Interviewer: What chemical problem does this site on ureidoglycolate dehydrogenase from Paenibacillus larvae pose?

Target sequence: MRETFPRTKTYTIESLHQKVQNRFEQAGLSEYQAREMSEQLLYAEMRGISSHGLVRIKWVTEQLHKYPLKNVRLLLQNREAELYDADGVLGYLALNEVAEKQQRFEGQTIKFIGIRNTYPTGALSHFSEKLAAKGWIVLMSSTSPAV

Starting binder, a 74-residue minibinder: MDLENFRVAFVIASSSKDGKGQKKNYKIALKLKEKFEAKGKSVKILDIVKVSDEELKKVKEENPDVIILTPKPN

In silico complex, binder last:
């Protein structure tokens, strides 16, 4: 059977973004956190990385119930190095918080940023994009094999 | 510091479970340490996964010119 009209599986990005954002606000995220989380999952979906896209909403909300939100802690700061402890905070949130704390590039030649005690899978590209927008060339790695 | 005119952030995120399998990052850290030392800098490499509070206190007191953050292989 041939369909006589297009199969409409599309939805507006804006309306989907709002639905996902509402879900994360209901799970306890602030408006800003929910927007950033929704953006990260939707970008993975649009890039064809569906295992890290919208299917993750349930898993993320379950993690938020298990582990209270906390700010990352700065353990060490030198001229070129910052070490953070995320204290179990989900990587989507912890890496975003660290990225937001970074200044625009202002003539430093190299910076080392360490973030421990986080689950970073799915969060690395968004983090690197935020730093690149601040003028950095970013080299990232995690404990998993993926770079 | 004036090693190169790079605009680079080295970022390493790690779980608390273990740091094994990070041999590439550690090799890069060793090469960077060598280059900074050739420029006369004091350098400390810290294992971001296993570094203790006591070790952090010692590093802060030592105040090396460069601190390189990486997980270390076991």
């Amino acid at each position: 059977m041939r369909e006589t009209f297009p199969r409409t599986k599309t939805y507006t990005i804006e309306s989907l973004h709002q639905k996902v954002q509402n879900r994360f606000e209901q799970a306890g995220l602030s408006e800003y956190q929910a927007r950033e989380m929704s953006e990260q999952l939707l970008y993975a979906e649009m890039r064809g990385i569906s295992s890290h896209g919208l299917v993750r909403i349930k898993w993320v909300t379950e993690q938020l119930h298990k582990y209270p939100l906390k700010n990352v802690r700065l353990l060490l700061q030198n001229r070129e190095a910052e070490l953070y402890d995320a204290d179990g905070v989900l990587g989507y949130l912890a890496l975003n918080e660290v990225a937001e704390k970074q200044q625009r590039f202002e003539g430093q030649t190299i910076k080392f940023i360490g973030i421990r005690n986080t689950y970073p899978t799915g969060a690395l590209s968004h983090f690197s994009e935020k730093l690149a927008a601040k003028g950095w060339i970013v080299l990232m790695s995690s404990t998993s094999p993926a770079v | 510091m004036d090693l190169e005119n790079f605009r680079v952030a080295f970022v390493i995120a790690s779980s608390s479970k273990d740091g094994k399998g990070q041999k590439k990052n550690y090799k890069i850290a060793l090469k960077l340490k060598e280059k900074f030392e050739a420029k006369g800098k004091s350098v400390k490499i810290l294992d971001i996964v296993k570094v203790s509070d006591e070790e952090l206190k010692k590093v802060k007191e030592e105040n090396p010119d460069v601190i390189i953050l990486t997980p270390k292989p076991n």

Designer: The site is largely made of strands, whose backbone needs hydrogen-bond partners and whose greasy side chains need cover. The binder's first strand pairs with two of them, while its helices and third strand lie against nearby side chains. Every structure and outcome here is computed, and none rests on a binding measurement.

Interviewer: The first trial gives the binder lysine in place of Glu4 and alanine in place of Val8. What do those positions do?

Designer: Glu4 grazes target Thr109, while Val8 pairs with the backbone of target Thr109 and Lys111 and rests on Leu139. The variant ranks worse. Lys4 finds no steady partner, and Ala8 keeps only the Lys111 pairing, so the smaller side chain may anchor the strand less well.

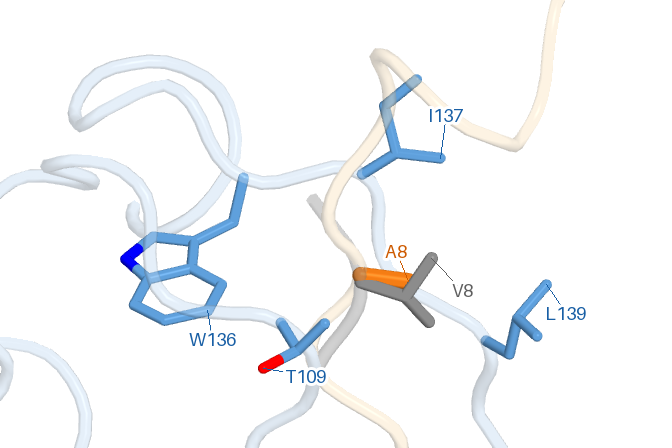
Alanine in place of Val8 near target Thr109 and Leu139, with the old side chain gray, the new one orange and target residues blue. Only one of the repeated predictions is pictured each time, with dashes for its possible hydrogen bonds; some don't hold up in repeat predictions, and the text doesn't count them.

Interviewer: What about alanine in place of Val51, with glutamine in place of Lys60?

Designer: Val51, in a loop, bonds through its backbone to target Arg116. Lys60, on the second helix, touches target Leu76 and bonds to the Leu75 backbone. The pair comes out ahead in the prediction and becomes the working design. Ala51 keeps its bond, Gln60 bonds to the target Gln77 backbone, and binder Leu56 reaches target Leu83. The helix may sit better, though neither mutation can be credited alone.

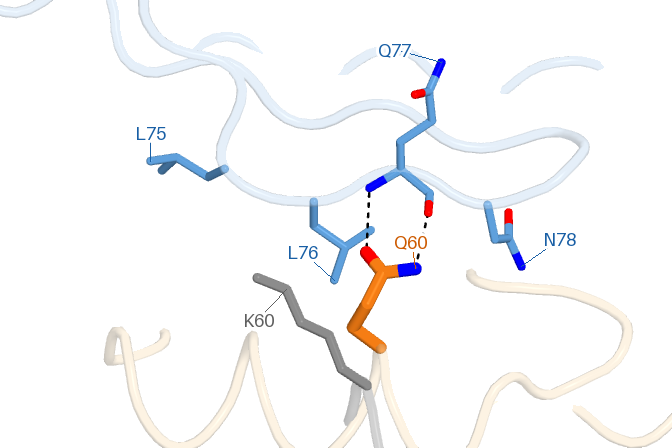
Glutamine in place of Lys60, beside target Leu75, Leu76 and Gln77.

Interviewer: And threonine in place of Ile68, with asparagine in place of Leu69?

Designer: Both third-strand residues touch target Phe112, and Leu69 also meets Ala81, Glu82, Leu83 and Ile113. This is predicted to be very damaging, with no reliable placement of the binder. Polar groups probably make poor cover for so greasy a patch.

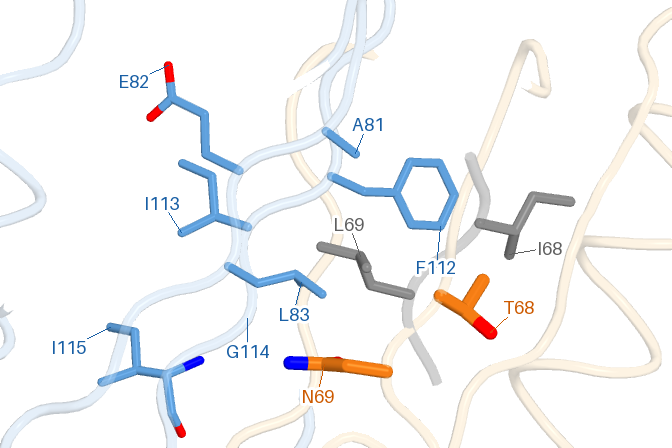
Threonine in place of Ile68 and asparagine in place of Leu69, near target Leu83 and Phe112.

Interviewer: Suppose we take asparagine in place of Leu3 and glutamate in place of Ala51.

Designer: Leu3 brushes target Thr109, and Ala51 holds the backbone bond to target Arg116. The result is predicted to bind worse. Asn3 has no lasting contact, and Glu51 keeps the bond without forming a salt bridge to that arginine. Binder Phe10 and Phe36 both leave target Ile110, which may explain the cost.

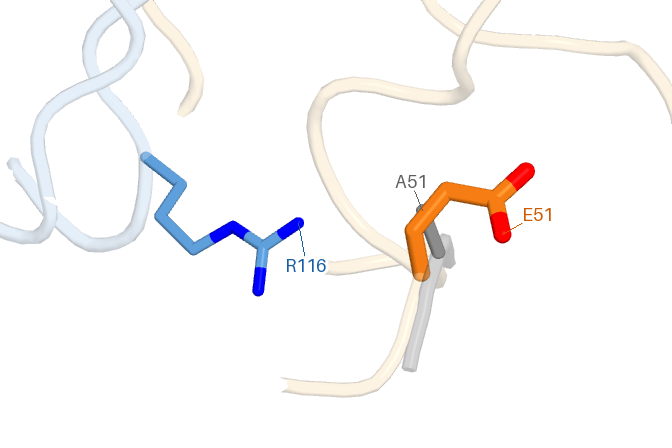
Glutamate in place of Ala51, beside target Arg116.

Interviewer: How about glutamate in place of Ser14, tyrosine in place of Ile48 and methionine in place of Val66?

Designer: Ser14 pairs with target Ile115, Asn117 and Thr118 and bonds to Thr143. Ile48 touches target Leu83 and bonds to Arg116, while Val66 skims target Phe112. The trial ranks far worse. Tyr48 gains contacts and Met66 makes only faint ones, but Glu14 loses the backbone pairing, instead bonding to target Asn117 and touching Pro145. I suspect the strand's end needs a small residue.

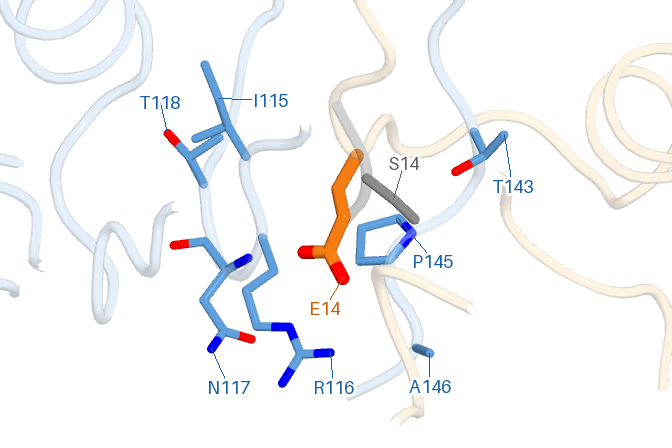
Glutamate in place of Ser14, among target Asn117, Thr118, Thr143 and Pro145.

Interviewer: What happens with methionine in place of Phe36 and tyrosine in place of Asp47?

Designer: Phe36, on the first helix, rests on target Ile110, and Asp47, on the second strand, hardly reaches target Arg116. The variant falls far behind in the prediction. Both new residues touch those partners only lightly. Losing the ring's packing may hurt, but the contacts don't explain so large a drop.

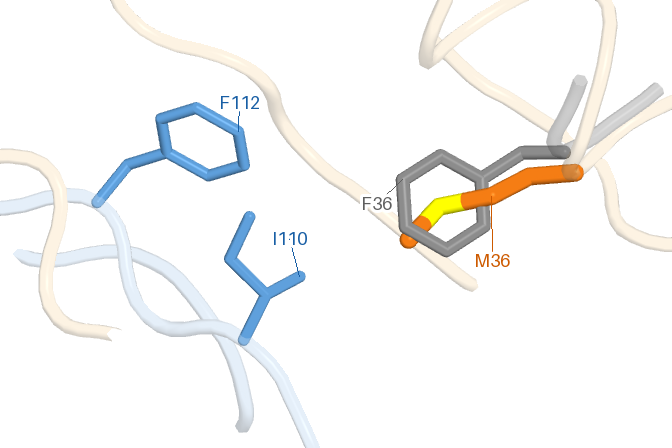
Methionine in place of Phe36, near target Ile110 and Phe112.

Interviewer: Consider glutamine in place of Ser14, serine in place of Val59 and tyrosine in place of Leu69.

Designer: Ser14 secures the strand's end, Val59 touches target Leu76, and Leu69 covers the patch around target Leu83. Together they rank far worse, and the binder has no dependable pose. Crowding at 14 or 69, or lost hydrophobic contact at 59, could each be responsible.

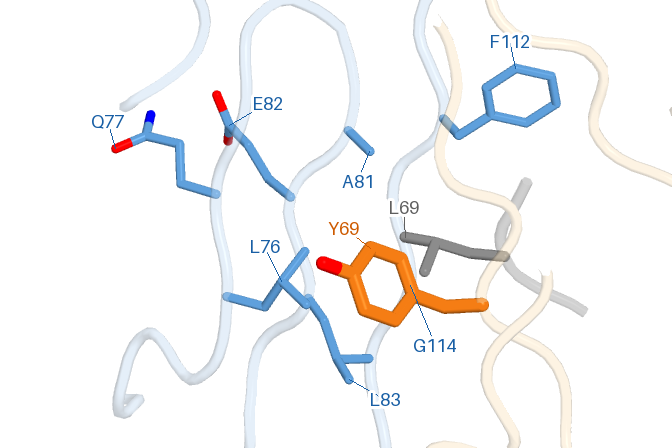
Tyrosine in place of Leu69, with the variant laid onto the earlier pose near target Ala81, Leu83 and Phe112.

Interviewer: And alanine in place of Leu3, with glutamate in place of Arg7?

Designer: Leu3 is marginal, but Arg7 lies against target Phe105 and pairs with Ile137. Predicted binding is much worse, with no trustworthy arrangement of the complex. A long, positive side chain may suit that aromatic ring better than a shorter acid does.

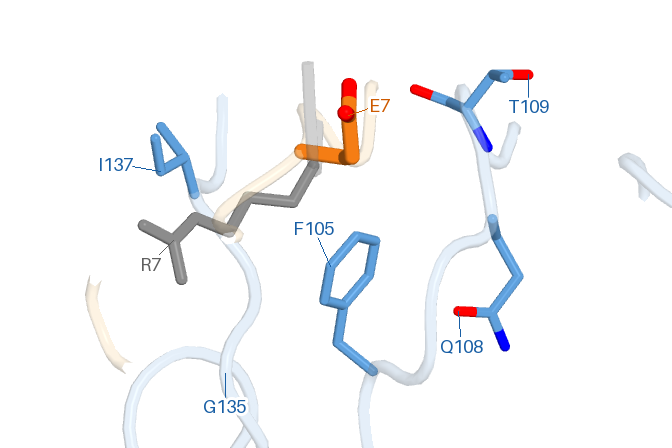
Glutamate in place of Arg7, near target Phe105 and Ile137.

Interviewer: What of glutamine in place of Glu4 and glutamate in place of Leu56?

Designer: Glu4 only grazes the target, whereas Leu56 nestles against target Leu75, Leu76 and Leu83. The pair is predicted to be severely damaging, leaving the binder's position uncertain. Burying a charge among leucines is the likelier cause.

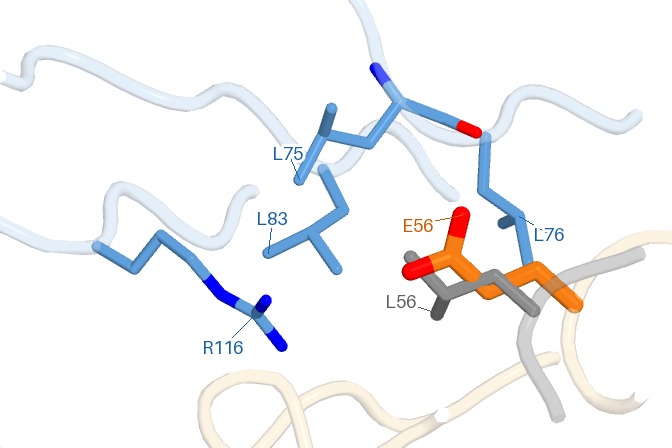
Glutamate in place of Leu56, with the variant laid onto the earlier pose beside target Leu75, Leu76 and Leu83.

Interviewer: Take serine in place of Phe6 and arginine in place of Gln60.

Designer: Phe6 lightly touches target Gln108, Thr109 and Ile110, and Gln60 bonds to the target Gln77 backbone. This comes out behind in the prediction. Ser6 stays peripheral, while Arg60 contacts target Leu75 and Leu76 as the original lysine does. Binder Leu56 loses target Leu76 and Leu83, suggesting a less snug helix.

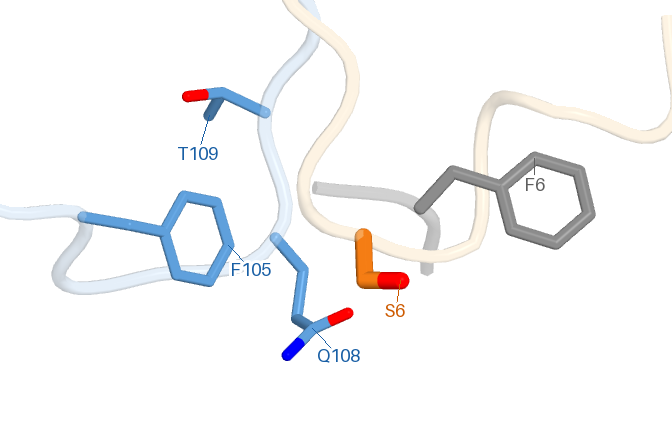
Serine in place of Phe6, near target Phe105, Gln108 and Thr109.

Interviewer: How do glycine in place of Ile48 and valine in place of Leu56 fare?

Designer: Ile48 and Leu56 both touch target Leu83, with Leu56 also on Leu75 and Leu76. The variant ranks worse. Val56 still reaches those leucines, and Gly48 keeps the backbone bond to target Arg116 but leaves Leu83. Thinner packing or a floppier loop may outweigh a new salt bridge from binder Asp53 to target Arg116.

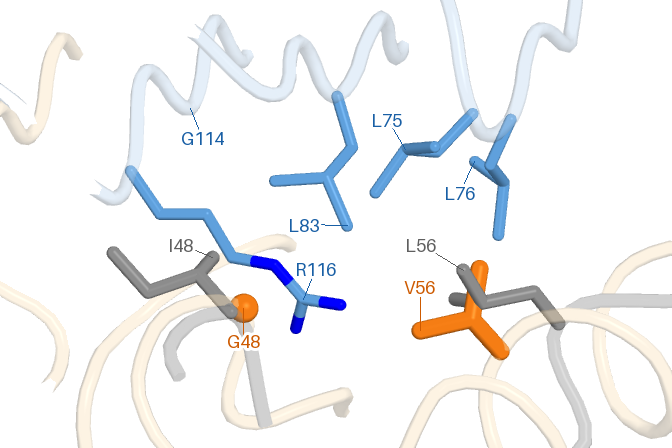
Glycine in place of Ile48 and valine in place of Leu56, near target Leu76, Leu83 and Arg116.

Interviewer: What about tryptophan in place of Leu3, alanine in place of Glu4 and aspartate in place of Val11?

Designer: The first two skim target Thr109. Val11, in mid-strand, sits against target Ile113, Phe127 and Met140 and pairs with Leu139 and Ser141. The prediction is for worse binding, in a shifted pose. Trp3 settles on target Thr109 and Ile110 and Ala4 has no steady partner, while Asp11 loses both packing and pairing. That hydrophobic pocket probably resists a charge.

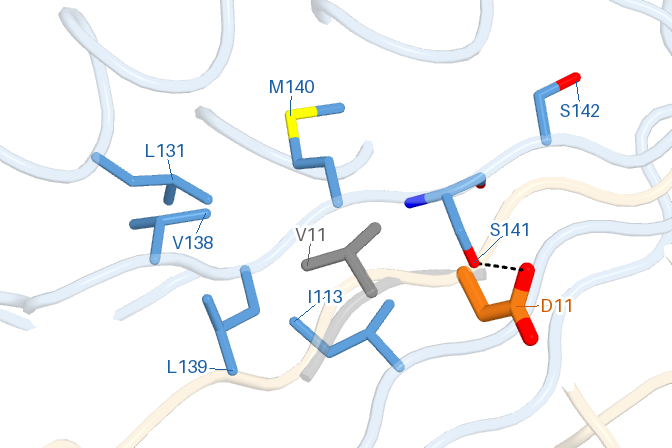
Aspartate in place of Val11, among target Ile113, Leu139, Met140 and Ser141.

Interviewer: And lysine in place of Arg7, with proline in place of Ile48?

Designer: Arg7 holds target Phe105 and Ile137, and Ile48 meets target Leu83 and Arg116. This ranks far worse. Lys7 makes no steady contact, and Pro48 keeps only the backbone bond to Arg116. Proline's rigid ring may strain the loop and disturb the fit elsewhere, although the two mutations aren't separated here.

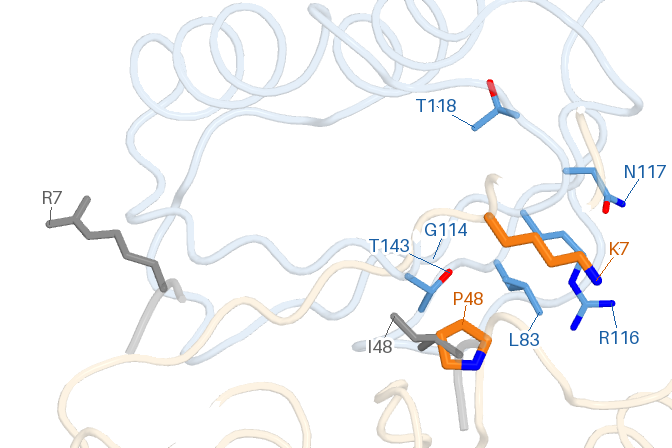
Lysine in place of Arg7 and proline in place of Ile48, with the old binder laid onto the new pose near target Leu83 and Arg116.

Interviewer: Now valine in place of Ala13, glutamine in place of Ile48 and isoleucine in place of Leu69?

Designer: Ala13 touches target Pro120 and pairs with Ser141 and Thr143, while Ile48 and Leu69 share target Leu83. The combination is predicted to be advantageous and becomes the working design. Val13 keeps the pairing and reaches target Leu95 and Thr118. Gln48 gives up Leu83, and Ile69 keeps most of its patch. Valine and isoleucine favor strands, which may help, but the credit belongs to the set.

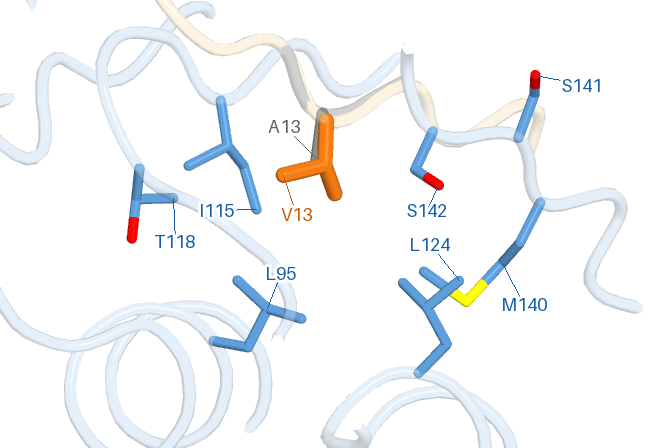
Valine in place of Ala13, near target Leu95, Ile115 and Thr118.

Interviewer: What follows from valine in place of Arg7 and lysine in place of Leu46?

Designer: Arg7 now touches target Phe105 and Trp136 and bonds to the Gly135 and Ile137 backbone. Leu46, on the second strand, rests on target Leu76. The variant comes out far behind in the prediction, without a credible pose. Valine probably lacks the reach, and lysine brings charge to a greasy contact.

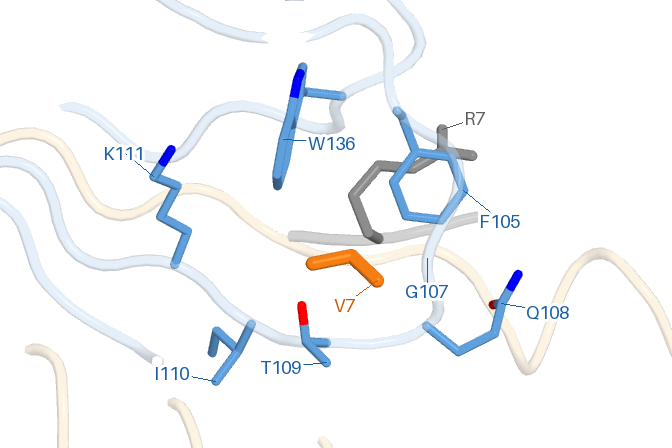
Valine in place of Arg7, near target Phe105 and Trp136.

Interviewer: Consider leucine in place of Phe6, tyrosine in place of Phe10 and glutamate in place of Leu32.

Designer: Phe6 touches target Ile137. Phe10 lies among target Ile110, Phe112 and Leu139, and Leu32, on the first helix, also meets Phe112. These mutations are predicted to be highly damaging, and no convincing complex emerges. A hydroxyl and a carboxylate would both be costly to bury there.

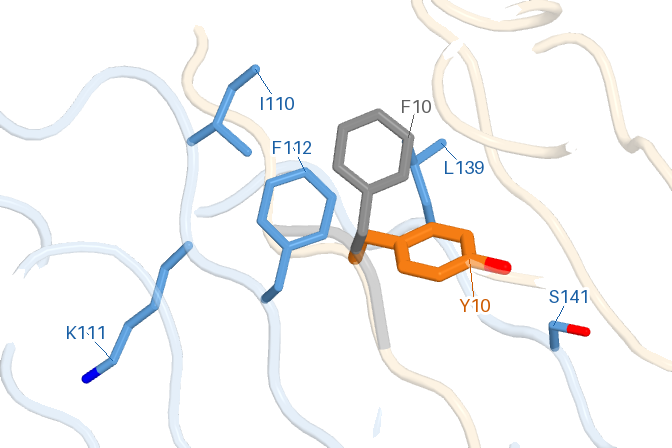
Tyrosine in place of Phe10, among target Ile110, Phe112 and Leu139.

Interviewer: How about histidine in place of Ile12 and valine in place of Gln48?

Designer: Ile12 pairs with the backbone of target Ile113 and Ile115, and Gln48 bonds through its backbone to target Arg116. The pair ranks better and is carried into the working design. Those bonds persist, His12 adds one to target Ser141, and Val48 nestles against target Gly114. Binder Ser15 also pairs with target Thr118 and Thr143, so a better-fastened strand end may contribute.

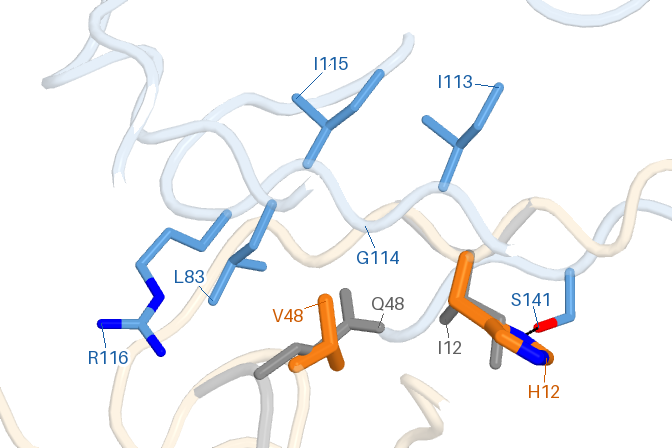
Histidine in place of Ile12 and valine in place of Gln48, near target Gly114, Arg116 and Ser141.

Interviewer: And phenylalanine in place of Arg7, with tryptophan in place of Ala9?

Designer: Both touch target Trp136 and pair with Ile137, and Arg7 also meets Phe105 and Gln108. The variant is predicted to bind far worse. Phe7 stays on target Phe105 and Trp9 touches a broad patch, yet both lose the Ile137 pairing, and binder Val8 loses its own backbone bonds. The bulky rings probably pry the strands apart.

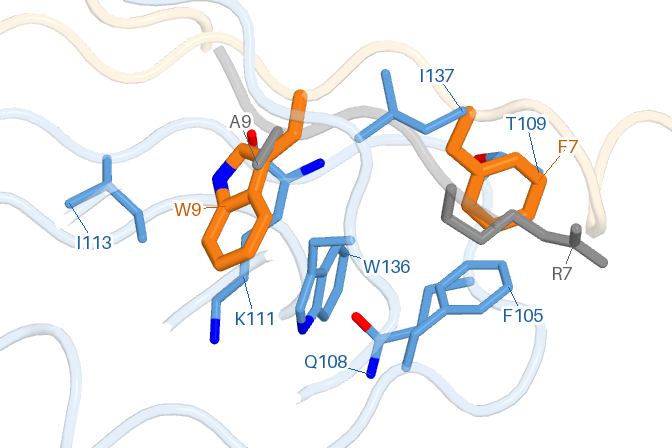
Phenylalanine in place of Arg7 and tryptophan in place of Ala9, near target Phe105, Trp136 and Ile137.

Interviewer: What about aspartate in place of Asn5, lysine in place of Arg7 and alanine in place of Val49?

Designer: Asn5 has no steady partner, Arg7 sits as just described, and Val49 bonds through its backbone to target Arg116. The set is predicted to be tolerated, ranking about level, so the working design stands. Asp5 stays free, Ala49 only brushes Arg116, and Lys7 keeps target Phe105 and Ile137. Lysine can apparently serve here, which points toward proline as the problem in the earlier trial.

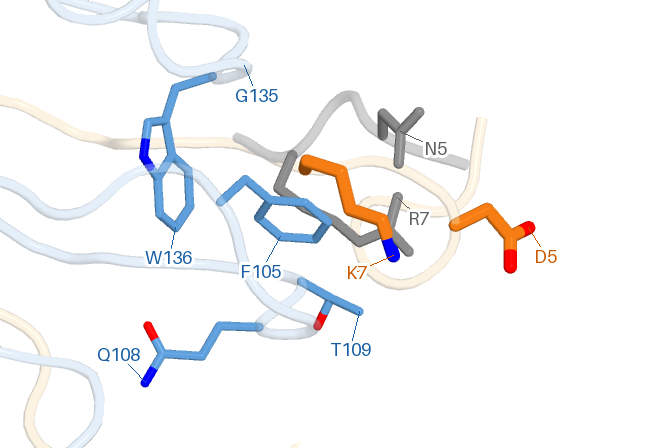
Lysine in place of Arg7 and aspartate in place of Asn5, near target Phe105 and Trp136.

Interviewer: Which design ranks best overall?

Designer: The one carrying His12, Val13, Val48, Ala51, Gln60 and Ile69. It ranks far better than the start, with a confidently predicted interface.

Final sequence: MDLENFRVAFVHVSSSKDGKGQKKNYKIALKLKEKFEAKGKSVKILDVVKASDEELKKVQEENPDVIIITPKPN

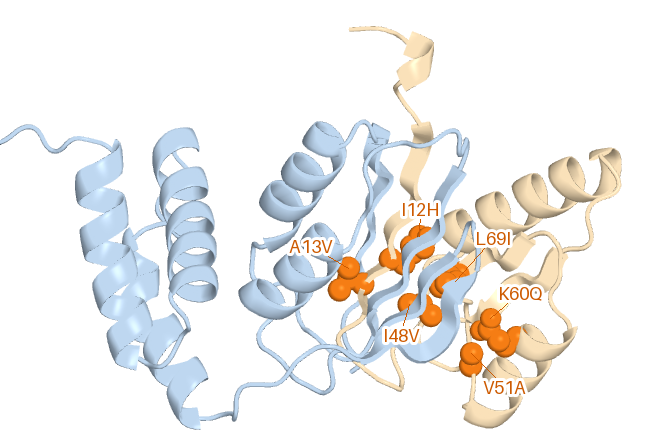
The whole final complex, with the target pale blue, the binder pale orange and side chains that differ from the start as orange spheres.

Interviewer: So what does this target want from a binder?

Designer: The predictions favor unbroken backbone pairing from binder position 7 through 15. Along that strand they favor arginine or lysine at 7, small residues at 9 and 14, valine at 8, 11 and 13, phenylalanine at 10, and histidine at 12 facing target Ser141. Around it, they favor hydrophobic side chains at 32, 36 and 68 against target Ile110 and Phe112, and at 46, 56 and 69 against target Leu76 and Leu83. Valine suits 48, in a loop whose backbone holds target Arg116, and glutamine suits 60.

They disfavor charged or polar groups on the greasy patches, glycine or proline at 48, and bulk that gains contacts at the expense of strand pairing. Because every trial combines mutations, each single-position preference remains an inference.